Our target is a DUF2188 domain-containing protein from Luteimonas.

Target sequence: MVRELIEVEASGDGWLVRGEGAALSCATKLQAIEQAHTLASRRYVETGRPTAVRVPVVGGMAVIVGACG

Starting nanobody, numbered sequentially along the chain: QVQLQESGGGLVQAGGSLRLSCAASGTIVSDNFNGWYRQAPGKEREFVATILPRGSTYYADSVKGRFTISRDNAKNTVYLQMNSLKPEDTAVYYCAVFLYDPYTQDLSGPYWGQGTQVTVSS

Modelled complex:
């Protein structure tokens, strides 16, 4: 079963939390990561599909810092 | 240089408890993202828990209500309290630190410990 990814991205002056069918703008990366966890939990409850939170790191590949299901 | 040392693993009967410790040097645990991950034989390393600089905690669904991540800033140590252990919790547990720069909001790493084996017998 493939996890639905909730991604944190830099966007303009702030940060974007992007999931399937949803997007949320946040002022800070820390807020975005917190909101990404909330969205991942909600999507899991709504769809039954496992989810993960993926965030960028400097000089490397994005990493998973949260998962539901 | 960041160094992490896990301890506290071992063999425990199902329903039992263990407390894992991750002693850190070269960085301050309360300034960073800290996490626990685990890897069972033949499986990919999976997320278990994280604690953010402000103290917010998040857990994989399979461990919610049973595991608690915390830290002791005076000892520069991150903990994973594992209660109501099940055989499916059997894995090598790794602590991780993602260095967080509050000025740039960059995350870097992860830096990993060497791992500690947890084995839960039925």
């Amino acid at each position: 079963m493939v996890r639905e990814l909730i991604e944190v991205e830099a966007s303009g002056d702030g940060w974007l939390v992007r999931g399937e069918g949803a997007a949320l703008s946040c002022a800070t990366k820390l807020q975005a990561i917190e909101q990404a966890h909330t969205l991942a939990s909600r999507r899991y409850v709504e769809t039954g599909r496992p989810t993960a939170v993926r965030v960028p790191v400097v000089g490397g590949m994005a990493v998973i810092v949260g998962a539901c299901g | 240089q960041v160094q992490l040392q896990e301890s506290g693993g071992g063999l425990v009967q199902a329903g039992g408890s263990l407390r894992l410790s991750c002693a850190a040097s070269g960085t301050i645990v309360s300034d960073n993202f800290n996490g626990w991950y685990r890897q069972a034989p033949g499986k990919e390393r999976e997320f278990v828990a994280t604690i953010l600089p402000r103290g917010s905690t998040y857990y994989a669904d399979s461990v919610k209500g049973r595991f608690t991540i915390s830290r002791d800033n005076a000892k520069n140590t991150v903990y994973l309290q594992m209660n109501s252990l099940k055989p499916e919790d059997t894995a090598v547990y790794y602590c991780a630190v993602f260095l967080y720069d509050p000025y740039t909001q960059d995350l870097s790493g992860p830096y990993w410990g060497q791992g500690t084996q947890v084995t839960v017998s039925s």

Every structure and binding effect we discuss is a computed prediction, not a laboratory measurement.

## T50N/Y58V/P110N

We begin with T50N/Y58V/P110N, and the binder ends up with far weaker predicted binding. In the starting design, CDR2's Tyr58 rests against target His37, its neighbour Thr50 grazes the surface, and CDR3's Pro110 meets target Val63. The variant has no reliable pose, so we cannot apportion blame. The starting design remains the current lead.

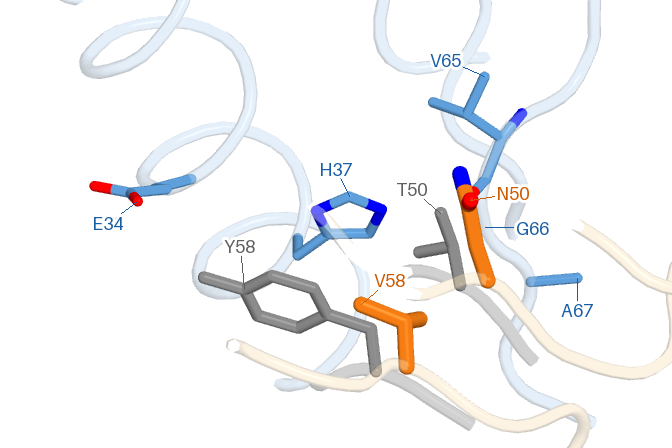
Y58V and T50N near target His37 and Val65, with old side chains gray, new ones orange and target residues blue. The close-ups each come from a single predicted structure, whose polar contacts are dashed; the text counts only contacts that most of the models share.

## F98E

Next we assess F98E, which is predicted to underperform the current lead badly. Phe98, in CDR3, lies against target Val63 and Val65, and with glutamate no convincing complex emerges. Burying a charge against these hydrophobic strand residues is probably costly.

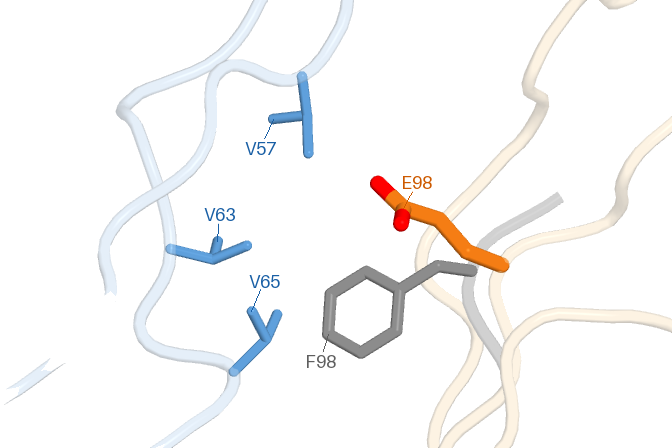
F98E laid onto the earlier pose, beside target Val57, Val63 and Val65.

## Q105R

With Q105R, the binder's modelled hold tightens. In CDR3, Gln105 touches target Trp15, Thr28 and Lys29 and hydrogen-bonds to that lysine's backbone, while arginine keeps only Thr28. Elsewhere, some contacts go, but binder Phe33, Phe98 and Asp106 gain target Val65, Val57 and Trp15, respectively. The benefit may come from this wider resettling, and we carry Q105R forward.

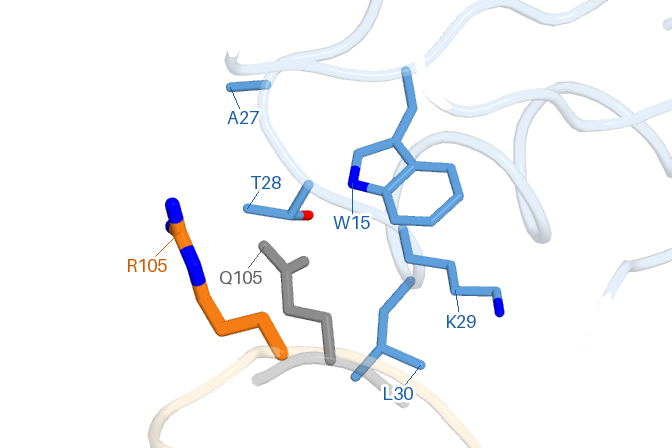
Q105R beside target Trp15, Thr28 and Lys29.

## I28T/L99P

Applied to the current lead, I28T/L99P favors predicted binding. Neither position, in CDR1 and CDR3 respectively, steadily touches the target before or after, so contacts do not explain the gain. Proline might stiffen CDR3 usefully, but we cannot credit either substitution alone. Both stay.

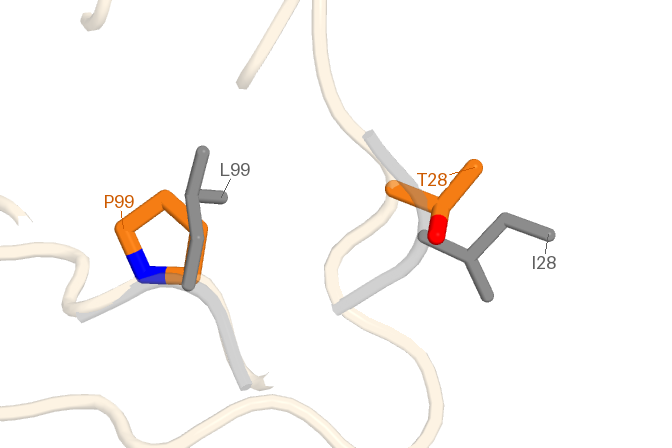
I28T and L99P, with no target residue close enough to draw.

## Y100L

For Y100L, the computed verdict is an impaired binder. Tyrosine and leucine at this CDR3 position both lean on target Leu30, so the contacts offer no clear explanation. Perhaps the broader tyrosine side chain covers it better.

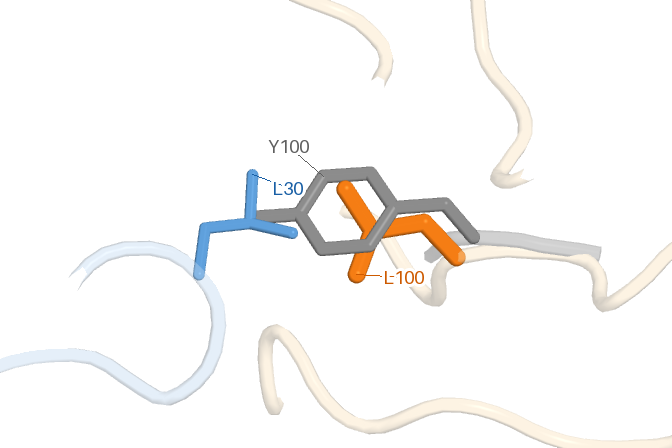
Y100L beside target Leu30.

## L52V/P53V/P110L

As for L52V/P53V/P110L, we expect much worse binding. In CDR2, Leu52 sits against target Ile33 and Glu34, and Pro53 against target Leu30. Neither valine keeps a steady contact. In CDR3, Leu110 only brushes target Val57 and Val63, where proline sat firmly on the latter. Losing CDR2's grip on the helix is a plausible cause, though the substitutions are not separated here.

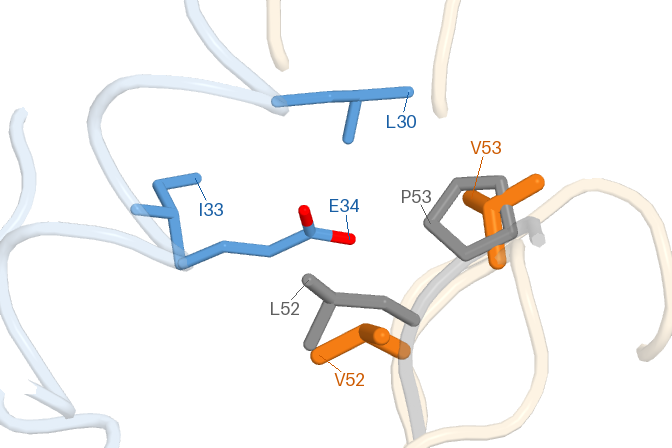
L52V and P53V near target Leu30, Ile33 and Glu34.

## Y59F

When we assess Y59F, it is predicted to perform like the current lead. Either ring at this CDR2 position just skims target Ala67, suggesting the hydroxyl adds little to the interface. We keep tyrosine.

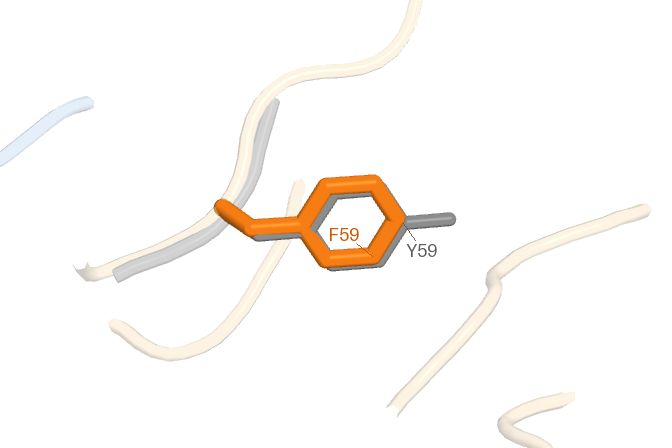
Y59F, with no target residue near enough to appear.

## Y100M/P110G

With Y100M/P110G, the modelled hold loosens sharply. Binder Met100 still meets target Leu30, but Gly110 gives up proline's contact with target Val63 and only grazes Val57. Glycine removes nonpolar surface and adds flexibility, which could hurt, although methionine may contribute too.

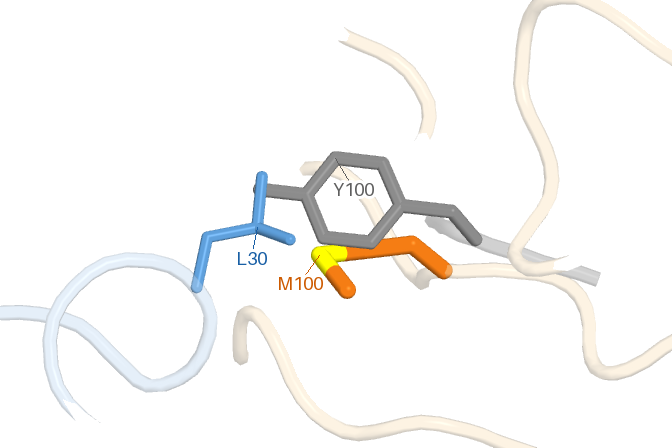
Y100M beside target Leu30.

## Y58I/Y100L

Applied to the current lead, Y58I/Y100L strongly disfavors predicted binding. The binder's tyrosines lie against target His37 and Leu30, respectively, and without them it cannot be placed reliably. Y100L alone does less damage, which suggests that a branched side chain at binder position 58 is a poor replacement for a ring against histidine.

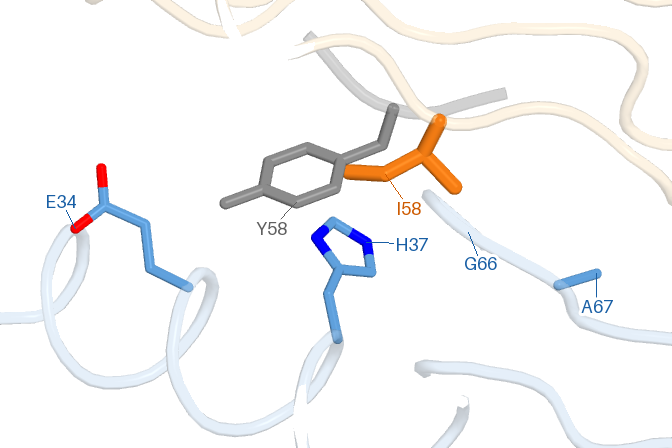
Y58I near target Glu34, His37 and Gly66.

## P53G

The computed verdict on P53G is a severely impaired binder. Glycine loses proline's contact with target Leu30, and binder Arg105 also leaves target Thr28. Proline probably offers both a compact nonpolar surface and a restraint on the shape of CDR2.

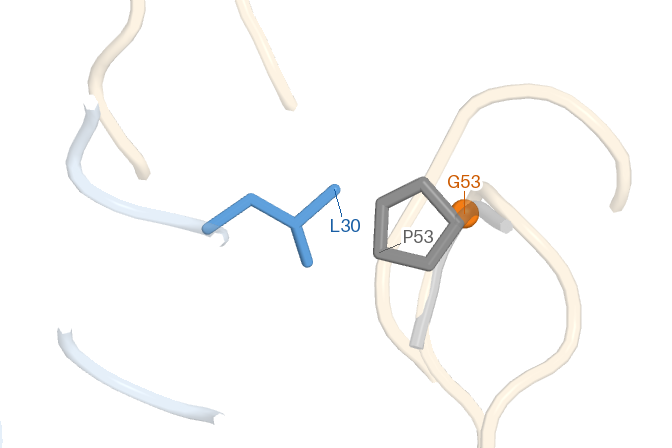
P53G beside target Leu30.

## R105V

As for R105V, predicted binding ends up far worse. Valine settles on target Ala10 instead of Thr28. Some new contacts form elsewhere, but binder Phe33 and Phe98 lose target Val65 and Val57, contacts that arrived with Q105R. This supports the idea that arginine influences how the whole binder sits.

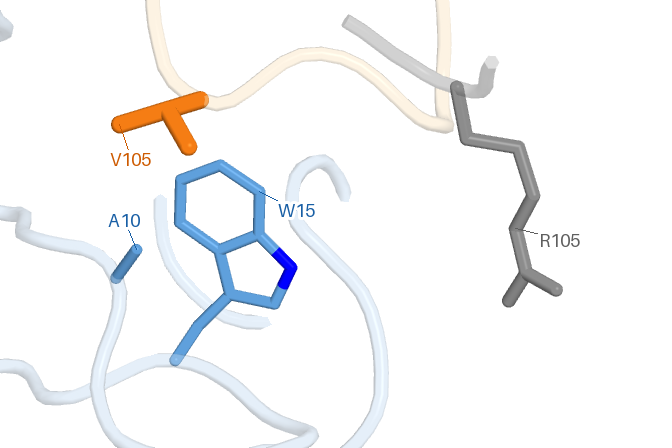
R105V near target Ala10 and Trp15, with the old binder laid onto the new pose.

## F98D

We assess F98D, and the model puts it far behind the current lead. Binder Phe98 now covers target Val57 and Val63, whereas aspartate yields no dependable pose. As with glutamate, an acid seems badly matched to this greasy patch.

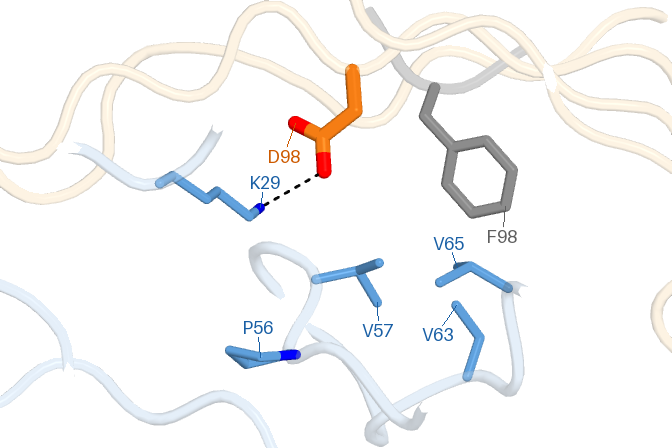
F98D near target Val57, Val63 and Val65.

## Y100L/D106G

With Y100L/D106G, the predicted hold becomes much looser. In CDR3, Asp106 touches target Trp15, Lys29 and Val58 and forms a salt bridge with the lysine. Glycine offers only a backbone hydrogen bond to it, while binder Leu100 keeps target Leu30 and adds Lys29. The drop exceeds that of Y100L alone, so the lost charge pair and packing probably matter.

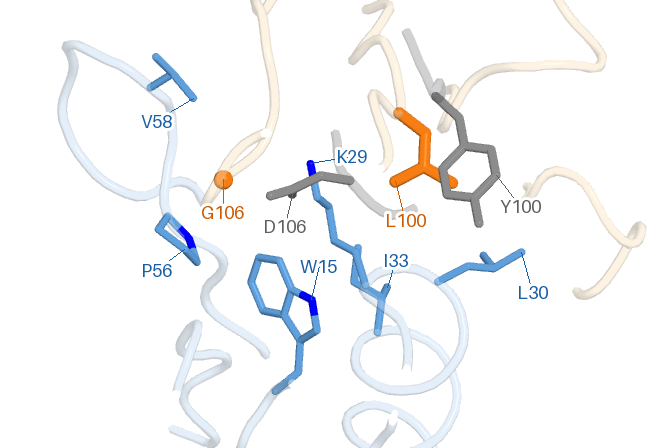
D106G and Y100L near target Trp15, Lys29 and Leu30, with the old binder laid onto the new pose.

## R105K/D106R/S108N

Applied to the current lead, R105K/D106R/S108N is computed to disfavor binding heavily. Binder Lys105 loses target Thr28 and only skims Trp15 and Lys29. Binder Arg106 keeps just target Val58, which the new Asn108 also meets more firmly than serine did. Replacing a salt bridge with a like charge near target Lys29 is a likely liability, but this variant does not isolate it.

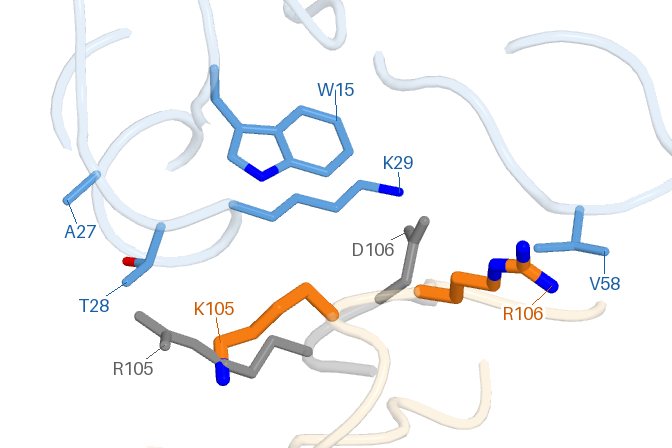
D106R and R105K near target Trp15, Thr28, Lys29 and Val58.

## L52F/Y100F

For L52F/Y100F, the predicted verdict is a weaker binder. Binder Phe52 keeps leucine's contacts with target Ile33 and Glu34 and adds Leu30 and His37, while binder Phe100 stays on target Leu30. So touching more does not guarantee a gain. Crowding at the helix or loss of the tyrosine hydroxyl could be responsible.

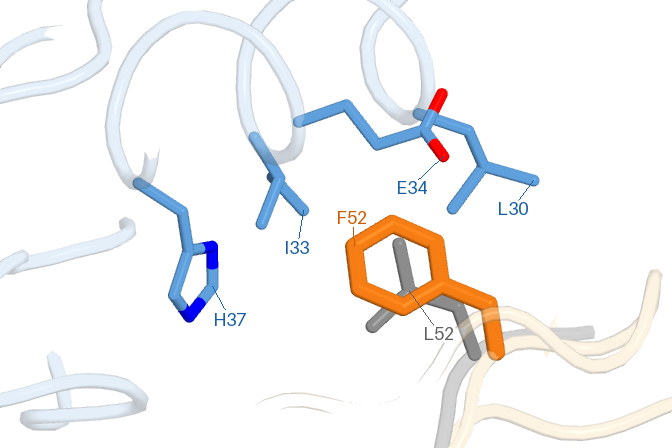
L52F beside target Leu30, Ile33, Glu34 and His37.

## F33L/Y103R/P110L

As for F33L/Y103R/P110L, the binder is expected to bind better. In CDR1, Leu33 keeps target Ile33 but releases Val65, which binder Thr50 now engages through packing and a hydrogen bond to its backbone. Binder Leu110 reaches target Val57 as well as Val63, and binder position 103 makes no steady contact either way.

A closer fit along the strand may outweigh losses such as the hydrogen bond from binder Ser56 to target Glu34. No single substitution earns the credit, and P110L also appears in an earlier, much poorer variant. All three go forward.

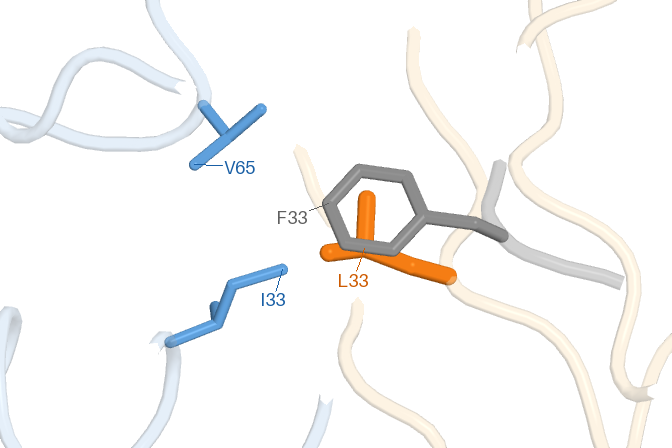
F33L beside target Ile33 and Val65.

## P53L

We assess P53L, and it is predicted to fall far short of the current lead. Leucine still touches target Leu30, but the pose shifts: binder Leu33 leaves target Ile33, and binder Leu52 moves from target His37 to Ile33 and Glu34. Proline's shape therefore seems to matter beyond simple hydrophobic contact, and we retain it.

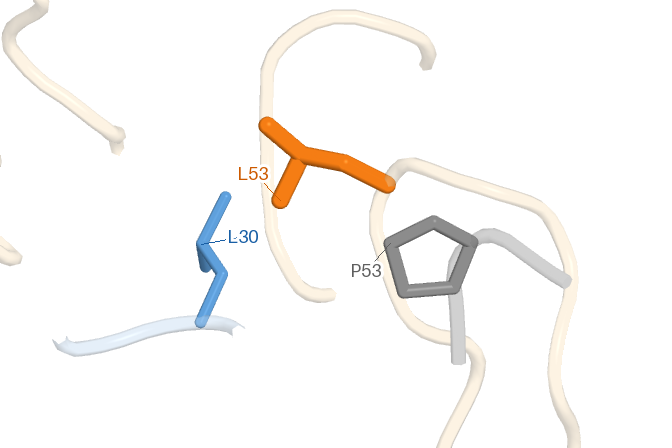
P53L beside target Leu30.

## What this target wants

The best design carries I28T/F33L/L99P/Y103R/Q105R/P110L. It is predicted to bind far better than the start, with a confidently modelled interface.

Its sequence: QVQLQESGGGLVQAGGSLRLSCAASGTTVSDNLNGWYRQAPGKEREFVATILPRGSTYYADSVKGRFTISRDNAKNTVYLQMNSLKPEDTAVYYCAVFPYDPRTRDLSGLYWGQGTQVTVSS

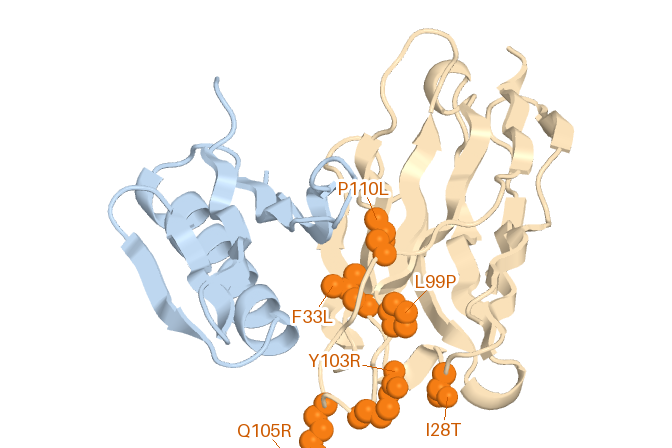
The whole final complex, with the target pale blue, the binder pale orange and side chains that differ from the start as orange spheres.

The predictions favor hydrophobic cover over the target's valine patch. Binder Phe98 meets target Val55, Val63 and Val65, and binder Leu110 meets target Val57 and Val63. Alongside, framework Phe47 lies along target Ile64 to Ala67, while binder Tyr37 and Thr50 hydrogen-bond to that strand's backbone.

On the target helix, they favor a rigid Pro53 against target Leu30, with an aromatic Tyr58 and a medium-sized Leu52 against target His37. Binder Arg54 adds a salt bridge to target Glu34. In CDR3, they favor keeping Asp106, which in the final model hydrogen-bonds to the backbone of target Lys29 and Leu30. Binder Tyr100 and Arg105 are also preferred, although neither is among the final model's steady contacts.

They argue against acids at binder position 98, replacing Pro53, and swapping Tyr100 or Arg105 for smaller aliphatic residues. Less directly, from combined substitutions, they also warn against removing the ring of the binder's Tyr58 or the negative charge of its Asp106.